The target was GyrI, a DNA gyrase inhibitor from Paraburkholderia. Its binding site combined a helix running past N112 and R116, strands bearing F153, I155 and Y220, and several surrounding loops.

Target sequence: MSNLGDHIETRTIQTMLAHTDAAAAYTKRFEAVLAYIDANLEGDLSVDALSRIANFSMFHFHRQFVAYVDVPVARYVQLMRLRRAGRRLAPQASCPVLDAALEHCGSLGLVNESARKFIDWRIQSGQSPVASSRTFGIPHGNPDTVPADEFRFDICGEIDEPVAPNLYGVRELVMPGGRCAVVRHTGLTDHIGETMYPVYRDWLPSSGEELRDHPLFFHYLSVYPETPLDQWQTDIYIPLV

The starting point was a 68-residue minibinder.

Starting sequence: MEEIFDEAEEFLKNARNDPDGREELQEFLLEAAEEYIDSDDIEKFLQVLIYVQIISFYYFFFSRSSRR

The two are predicted to dock like this:
């Protein structure tokens, strides 16, 4: 209650919940759950554990948490752990990587065509098999501020040999080595900003670190058919000086 | 198979911010994996996984741009 920003966000969520019979009781109950999460970030914060603490069934808890907080509970826990870990984030050294890359530039409605073109090259050439080669993405700029028709994104696959001549537009690109802040995003990447932005907003200003003049890049780790979507992983590499 | 990429994209569009649609996407990918495990073309299926990961990032960007 003493934090105006938290109070305003809580009031916005309560407005969304204004049509429930239990709005006041849920507000108190979910405030206690959020306080518990903050106090126990290193412990078991699964939906099963949290639903027992909140005295709800797992399904009812999950649904109501999303309604109250506007994100799934697992993602909220990930974000809180990231905020806490941001003060403890230790930069890591990475090795340079040689990649085959296809640059997409322009509207979002055409990115699927670029992705298909890169994948067609990858299948036809066999130079970067997914089973044995890492896959990266390089966004050039902040997607929230760069106009959609100017946004650039490199779709990359690790290679061991020079890119063969091709009509796909795939070229060589070297991902530089060096120190990076590395954070893991869990789930589909449609919400990756919720993992990425706290590093820039919260961690970087107090870290004593300086950004290198190179875009952040994603390492897509989920290449196993059986992995549940809510367990897919993407590592975000933020180059540092 | 080019059809599998179109199907995956359709499931992904329905899965955005919808737990039921995400379950359907998960089931589609598991069923597709079983078909490709029985063939010599498992690499193409792994490319579908990569495709979904790349395109879901762009749904994040598109969503933010369309809110302006």
């Amino acid at each position: 209650m003493s934090n105006l920003g938290d109070h305003i966000e809580t009031r916005t969520i309560q407005t969304m919940l204004a049509h429930t019979d239990a709005a006041a009781a849920y507000t108190k109950r979910f405030e206690a759950v959020l306080a518990y999460i903050d106090a126990n970030l290193e412990g078991d914060l699964s939906v099963d554990a949290l639903s027992r603490i909140a005295n709800f069934s797992m399904f009812h808890f999950h649904r109501q948490f999303v309604a109250y907080v506007d994100v799934p509970v697992a993602r909220y826990v990930q974000l809180m752990r990231l905020r806490r870990a941001g003060r403890r984030l230790a930069p890591q050294a990475s090795c340079p990587v040689l990649d085959a890359a296809l640059e997409h530039c322009g509207s979002l409605g055409l990115v699927n065509e670029s992705a298909r073109k890169f994948i067609d090259w990858r299948i036809q050439s066999g130079q970067s098999p997914v089973a044995s080669s890492r896959t990266f993405g390089i966004p050039h700029g902040n997607p929230d501020t760069v106009p959609a028709d100017e946004f650039r994104f490199d779709i990359c696959g690790e290679i061991d040999e020079p890119v063969a001549p091709n009509l796909y537009g795939v070229r060589e690109l070297v991902m530089p080595g060096g120190r990076c802040a590395v954070v893991r995003h869990t789930g589909l990447t449609d919400h990756i900003g919720e993992t990425m932005y706290p590093v820039y907003r919260d961690w970087l200003p107090s870290s004593g670190e300086e950004l290198r003049d190179h875009p952040l890049f994603f390492h897509y780790l989920s290449v196993y058919p059986e992995t549940p979507l809510d367990q897919w992983q993407t590592d975000i590499y933020i180059p540092l000086v | 198979m080019e059809e599998i990429f179109d199907e995956a994209e359709e499931f992904l569009k329905n899965a955005r911010n919808d737990p039921d649609g995400r379950e359907e996407l998960q089931e589609f990918l598991l069923e597709a994996a079983e078909e490709y495990i029985d063939s010599d073309d498992i690499e193409k299926f792994l490319q579908v996984l990569i495709y979904v990961q790349i395109i879901s990032f762009y749904y994040f960007f598109f969503s933010r741009s369309s809110r302006r």

The binder laid its third helix along the site, with its first helix beside the target's R116 and its second against the loop around the target's P225. In what follows, residues numbered up to 68 belong to the binder and higher ones to the target. All structures and binding effects were computed, and none was checked by experiment.

The first design, I50W/Q53Y/I55M/F62Y, was predicted to bind much worse than the start. W50 extended the isoleucine's reach from the target's V130 and T135 to Y220 and V223. Y53 added hydrogen bonds but lost the one from its backbone to T189, M55 added V111, and Y62 stayed against L108. Meanwhile the binder's I54 lost touch with Y220, so the larger side chains may have crowded the middle of the helix. The start remained the current lead.

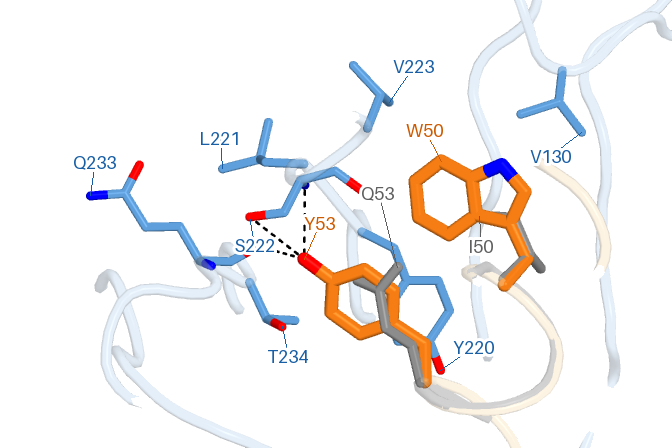
Q53Y and I50W near the target's V130, Y220, S222 and V223, with old side chains in gray, new ones in orange and target residues in blue. The close-ups each come from a single predicted structure, whose polar contacts are dashed; the text follows the consensus of the predictions, so the two can differ.

With E2Q/F5W/I54L/F61M, the binder was predicted to bind worse. Q2 gave up a faint contact with the target's R116, W5 still rested on R116 and I119, and M61 still met P143. L54 kept I155 and Y220 and added A115. Such small changes did not explain the loss.

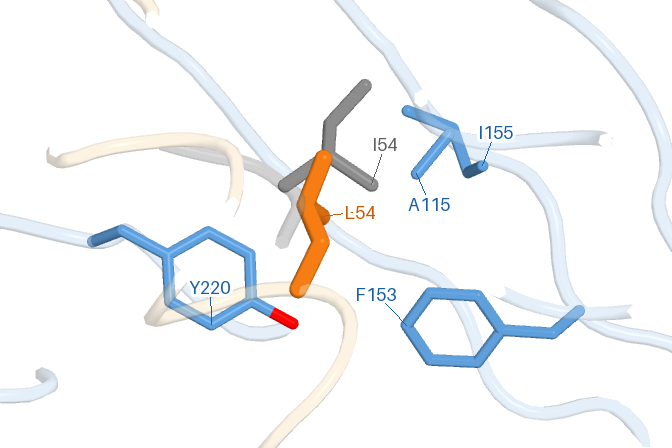
I54L among the target's A115, F153, I155 and Y220.

R22Q/Y51F left predicted binding about the same. Glutamine at 22 gave up a salt bridge to the target's D190, but also removed a positive charge from near another target arginine, and those effects may have offset each other. F51 touched N112, A115, R116 and I119 just as tyrosine had, suggesting that the ring did the work.

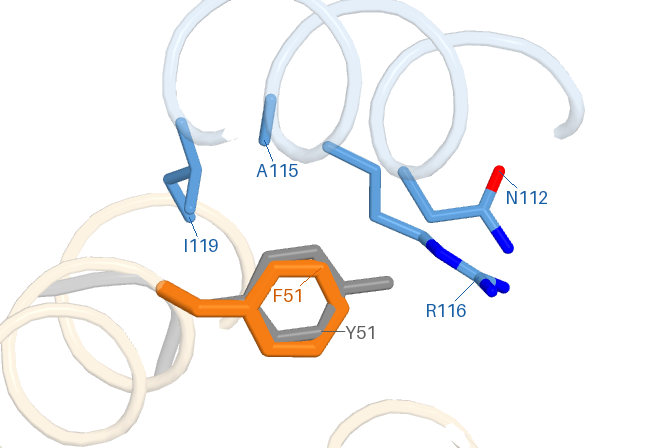
Y51F beside the target's N112, A115, R116 and I119.

The design carrying I50L/I54F was predicted to bind worse. L50 retained the target's V130 and T135, while F54 added T135 to I155 and Y220. Between them, the binder's Q53 lost its contact with S222, including a hydrogen bond to that residue's backbone. A bulky ring at 54 may have nudged its neighbor, though the leucine could also have contributed.

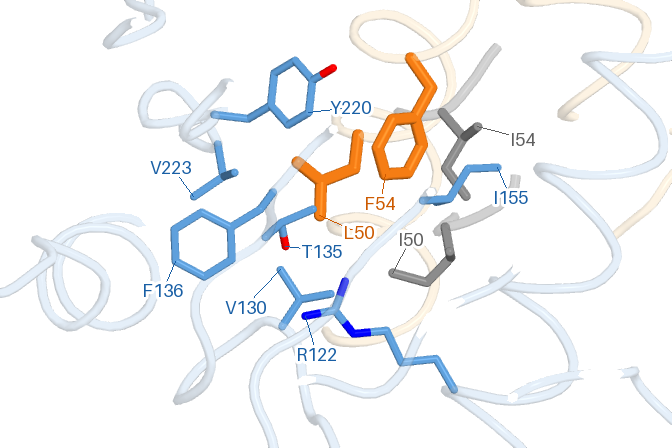
I54F and I50L near the target's V130, T135, I155 and Y220.

R16G/I54L was predicted to bind about as well as the current lead. The binder's loop residue R16 had only grazed the target's D190, so glycine gave up little. L54 lay against I155 and Y220 as isoleucine had. This patch apparently accepted either aliphatic shape, making I54L a less likely cause of the second design's loss.

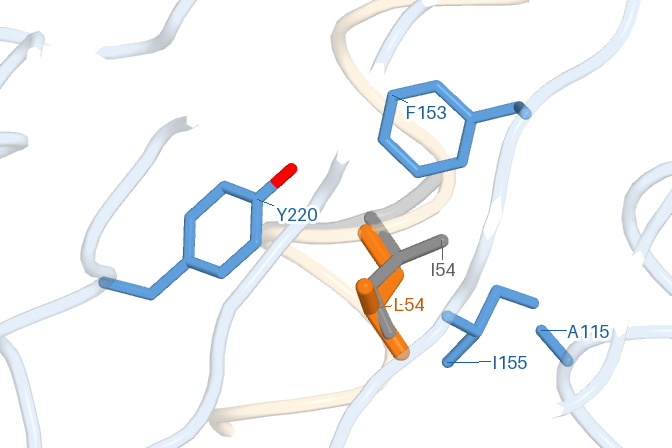
I54L near the target's A115, F153, I155 and Y220, with the old binder superimposed on the new pose.

For D6V/E43K/I54Y/F60D, the prediction was much worse binding. No reliable bound arrangement emerged, so only the old contacts offered clues. D6 had formed a salt bridge with the target's R116, E43 had hydrogen-bonded to the V130 backbone, and I54 had fitted against I155 and Y220. F60 had lain beside D190, where an aspartate might be repelled. Any of these changes could have mattered.

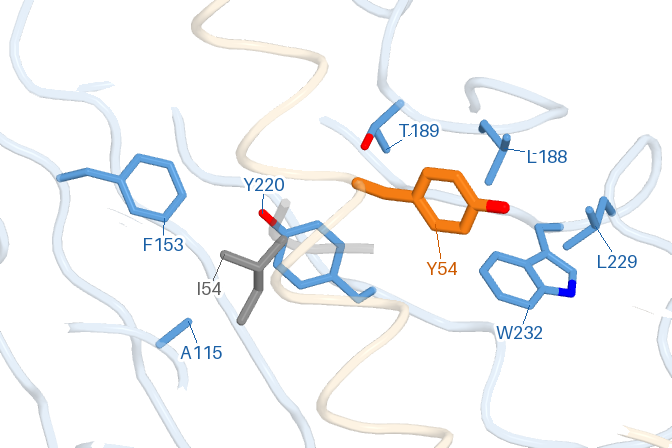
I54Y laid onto the earlier design's pose, with the target's A115, F153, T189 and Y220.

E43K/F45Y/L49F/I50V was also predicted to bind much worse. K43 lost the glutamate's hold on the target's P129 and V130, plausibly because lysine cannot accept a hydrogen bond from a backbone NH. The shorter V50 kept T135 but lost V130 too. Y45 stayed on P225 and F49 newly reached it, but the binder had loosened its grip on the V130 loop.

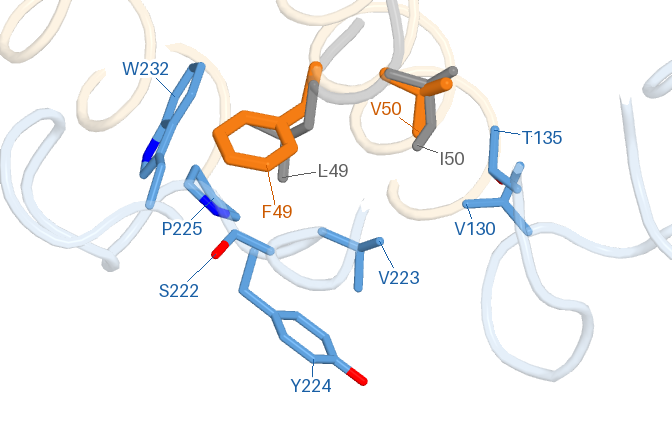
L49F and I50V with the target's V130, T135, V223, P225 and W232.

L46R/Y58F was predicted to bind better and became the current lead. R46 preserved leucine's contacts with the target's V130 and A131 and added a hydrogen bond to the V223 backbone. Arginine can do both because it has a long hydrocarbon stem and a polar tip. F58 kept tyrosine's neighbors, H104, L108, V111, F151 and F153, without bringing a hydroxyl into that largely nonpolar pocket. Either replacement could have supplied the gain.

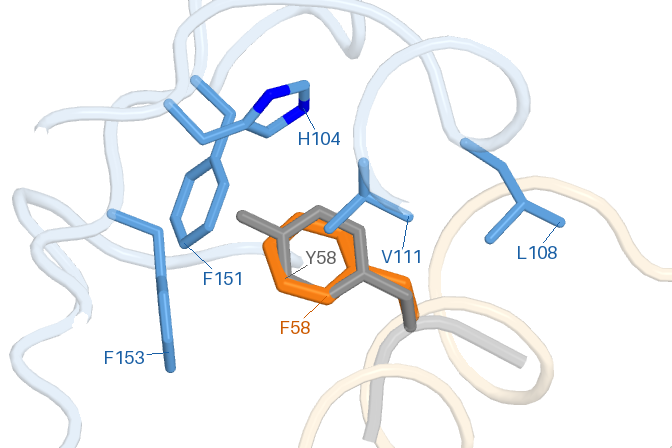
Y58F among the target's H104, L108, V111, F151 and F153.

Built on that lead, E2Q/Q26W was predicted to bind worse. Q2 gained a hydrogen bond to the target's R116, and W26 spread along the loop from P225 to L229. However, the glutamine's hydrogen bond to the L229 backbone disappeared, as did those from the binder's R46 to V223 and Q53 to S222. Broader coverage apparently did not repay those losses.

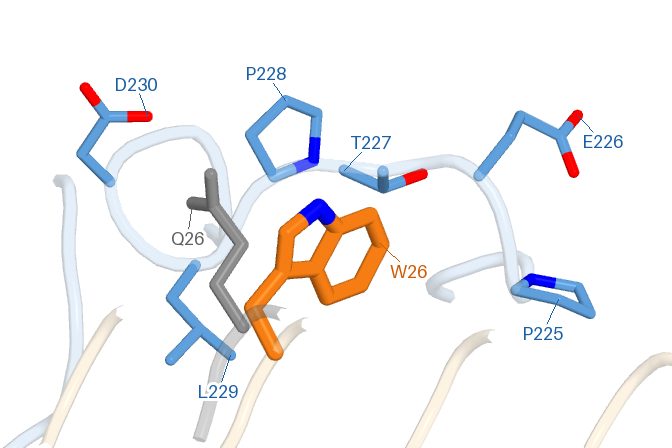
Q26W along the target's loop from P225 to D230.

The replacements E2R/L12G/I37L/R46A gave a design predicted to bind much worse. A46 kept only the target's V130, losing A131 and the bond to V223. R2 paired with E113 but sat close to the like-charged R116. G12 lost a slight contact with L188 and may have destabilized the first helix, while position 37 stayed off the target. The binder's S56 also lost a hydrogen bond to T189, so the damage may have had several sources.

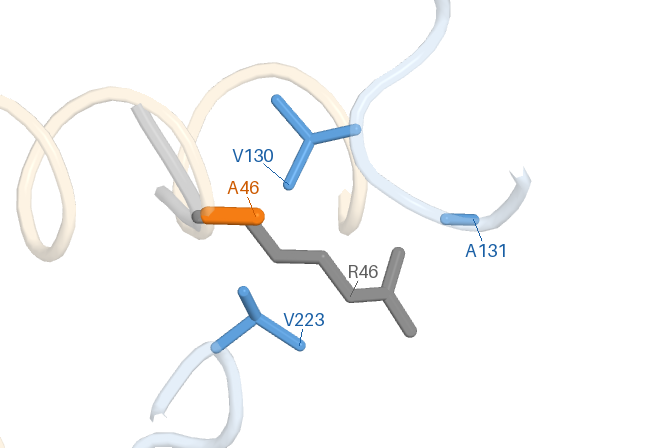
R46A beside the target's V130, A131 and V223.

Q47L/F58Q made little difference to predicted binding. L47 held the target's I119, I123 and V130 but lost R122. Q58 gave up most of the ring's pocket contacts, keeping V111 and forming a hydrogen bond to the N112 backbone. That bond may have compensated, and a ring at 58 did not appear essential. The current lead kept Q47 and F58.

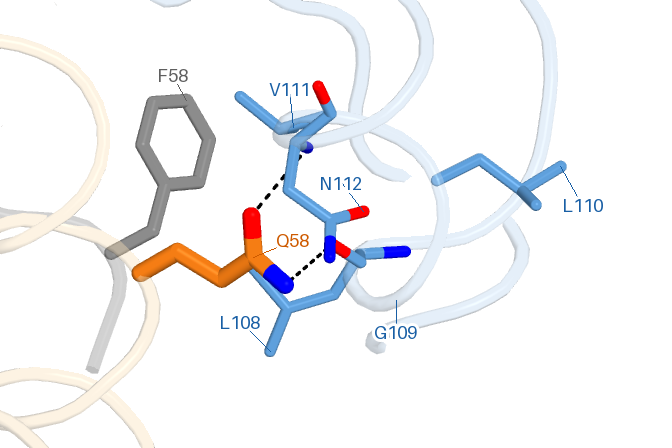
F58Q near the target's L108, V111 and N112, with the old binder superimposed on the new pose.

L29R/F61L was predicted to bind worse. R29 still touched the target's W232 and added hydrogen bonds to the backbone of P225 and T227, while L61 added F151 to its contact with P143. The binder's Q53 slipped off S222, but the contacts gave no clear explanation. One possibility was the cost of partly burying a charge where leucine had sat.

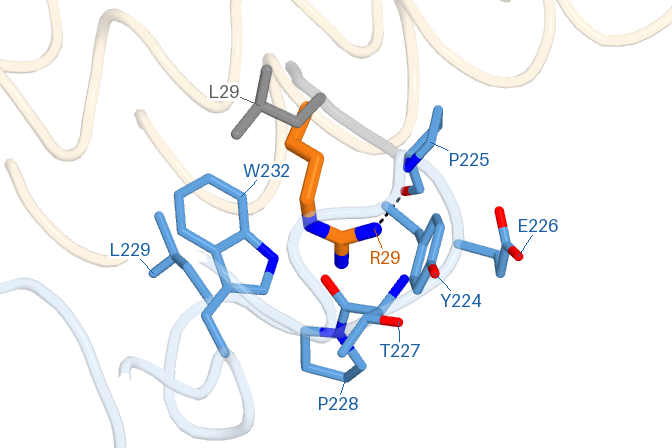
L29R near the target's P225, T227 and W232.

Predicted binding was essentially unchanged by I42L/L49I/I50T/F60Y. L42 lost a marginal contact with the target's P225, I49 kept V223 and W232 but lost Y224, and T50 only brushed V130 and T135. In the other direction, Y60 reached beyond D190 to G193 and Y197. Hydrogen bonds to the target backbone were both lost and gained elsewhere, and the changes may have balanced out.

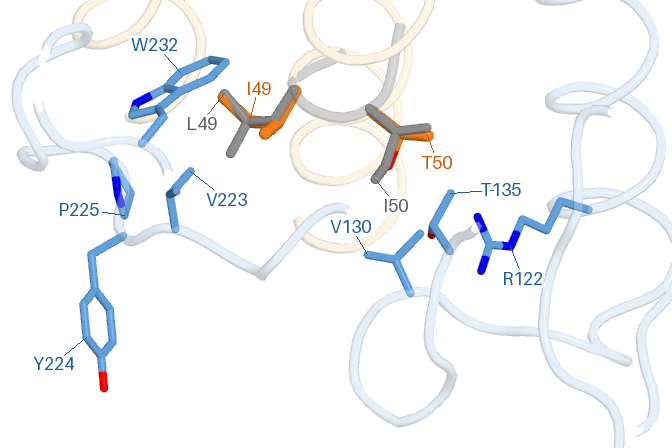
L49I and I50T with the target's V130, T135, V223, Y224 and W232.

With E2Q/L29Y, the design was predicted to bind worse. Q2 again hydrogen-bonded to the target's R116, and Y29 added L229 to W232, while the binder's Q53 again lost close contact with S222. Both larger residues tried at 29 had now accompanied a loss, hinting at limited room. Yet so had every use of E2Q, which removed a negative charge near R116, and the two explanations could not be separated.

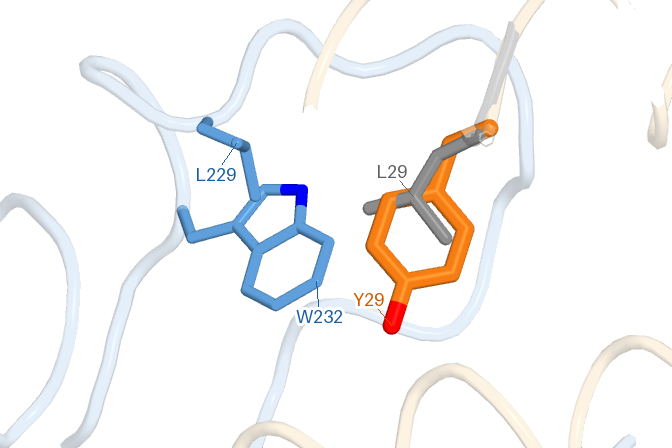
L29Y against the target's L229 and W232.

E9D/Y51F was predicted to bind about the same as the current lead. The shorter D9 still hydrogen-bonded to the target's N112, and F51 covered A115, R116 and I119 while also reaching N112. Once more, the hydroxyl at 51 seemed dispensable.

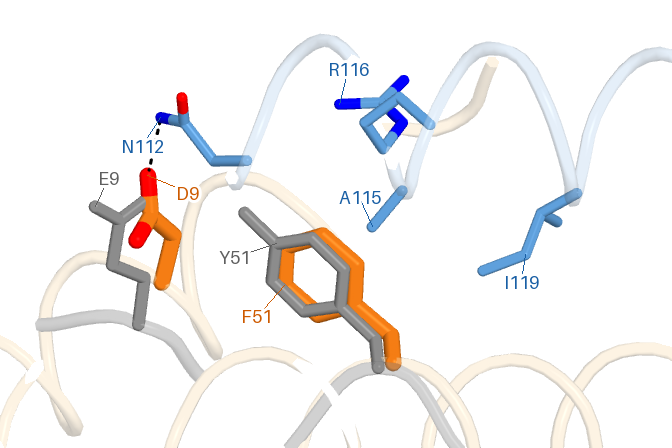
Y51F and E9D near the target's N112, A115, R116 and I119.

R16V/F60G/F61A/S65R was predicted to bind better, and all four replacements were carried forward. S65 had made no lasting contact, whereas R65 reached the backbone of the target's P143 and V146, where carbonyl oxygens suit arginine's hydrogen-bond donors. A61 still touched P143, and G60 and V16 only skimmed D190. Removing two large rings may have let the helix end settle against this loop, although no single replacement could be credited.

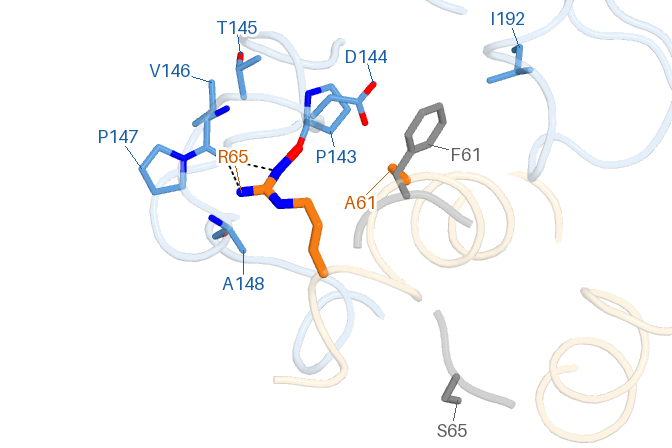
F61A and S65R beside the target's loop from P143 to A148.

I55L/F62E was predicted to bind better still and became the current lead. Position 55 traded a contact with the target's V111 for one with N112. E62 gave up phenylalanine's contacts with S107, P143, A148 and F151 and merely grazed L108. Elsewhere, the binder's N17 gained a hydrogen bond to H191 and S56 settled against L188. The helix may have seated better overall, since the local contacts did not explain the gain.

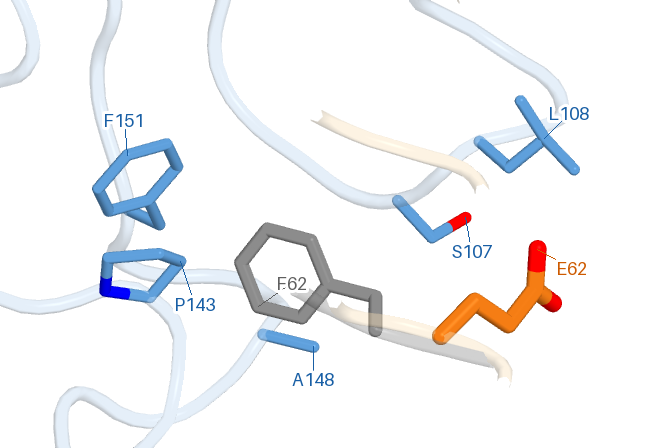
F62E near the target's S107, L108, P143, A148 and F151.

Q26I/A33L/Y59L/R64Y was predicted to bind much worse. I26 could not keep glutamine's hydrogen bond to the target's L229 backbone. Y64 still touched D144 but lost arginine's salt bridge to it and a hydrogen bond to the D190 backbone. L33 left P225, L59 made only slight contact with L108, and the whole binder shifted. Losing polar anchors at both ends of the site was a plausible cause.

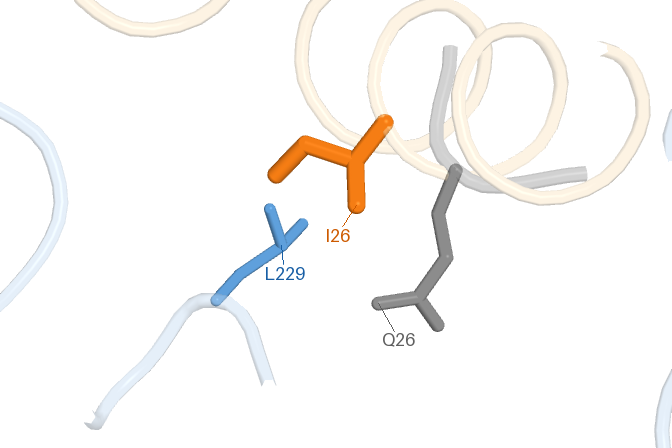
Q26I beside the target's L229, with the old binder superimposed on the new pose.

The best design overall therefore carried R16V/L46R/I55L/Y58F/F60G/F61A/F62E/S65R. It was predicted to bind much better than the start, with a confidently modeled interface.

Final sequence: MEEIFDEAEEFLKNAVNDPDGREELQEFLLEAAEEYIDSDDIEKFRQVLIYVQILSFFYGAESRRSRR

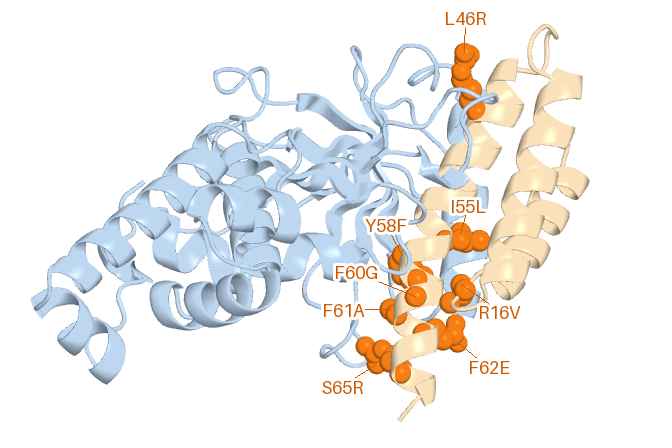
The whole final complex, with the target in pale blue, the binder in pale orange and side chains that differ from the start as orange spheres.

Taken together, the predictions favored a third helix with a mostly nonpolar center. Moderate aliphatic side chains at 49, 50 and 54 met the target's V223, V130, I155 and Y220, while L29 and V52 covered W232. Aromatic rings at 51 and 57 lay against the A115 helix and the F153 patch. Phenylalanine suited the L108 pocket at 58, though glutamine was tolerated, and leucine served at 55 beside N112.

Around that center, the predictions favored polar side chains able to reach the target's backbone: Q26 to L229, E43 to V130, R46 to V223, Q53 to S222, S56 to T189 and R65 to P143 and V146. D6 and R64 supplied complementary charges for R116 and D144. Positions 60 to 62 did not need their rings, and the best design had small residues at 60 and 61.

The changes to avoid, judging by the predictions, were rings at 50, 53 or 54, larger residues at 29, lysine at 43, alanine at 46, and loss of the acid at 2 or the polar anchors at 26 and 64. Each was tested only alongside other replacements, so those warnings remained inferences. Across these designs, touching more of the target was no guarantee of better predicted binding.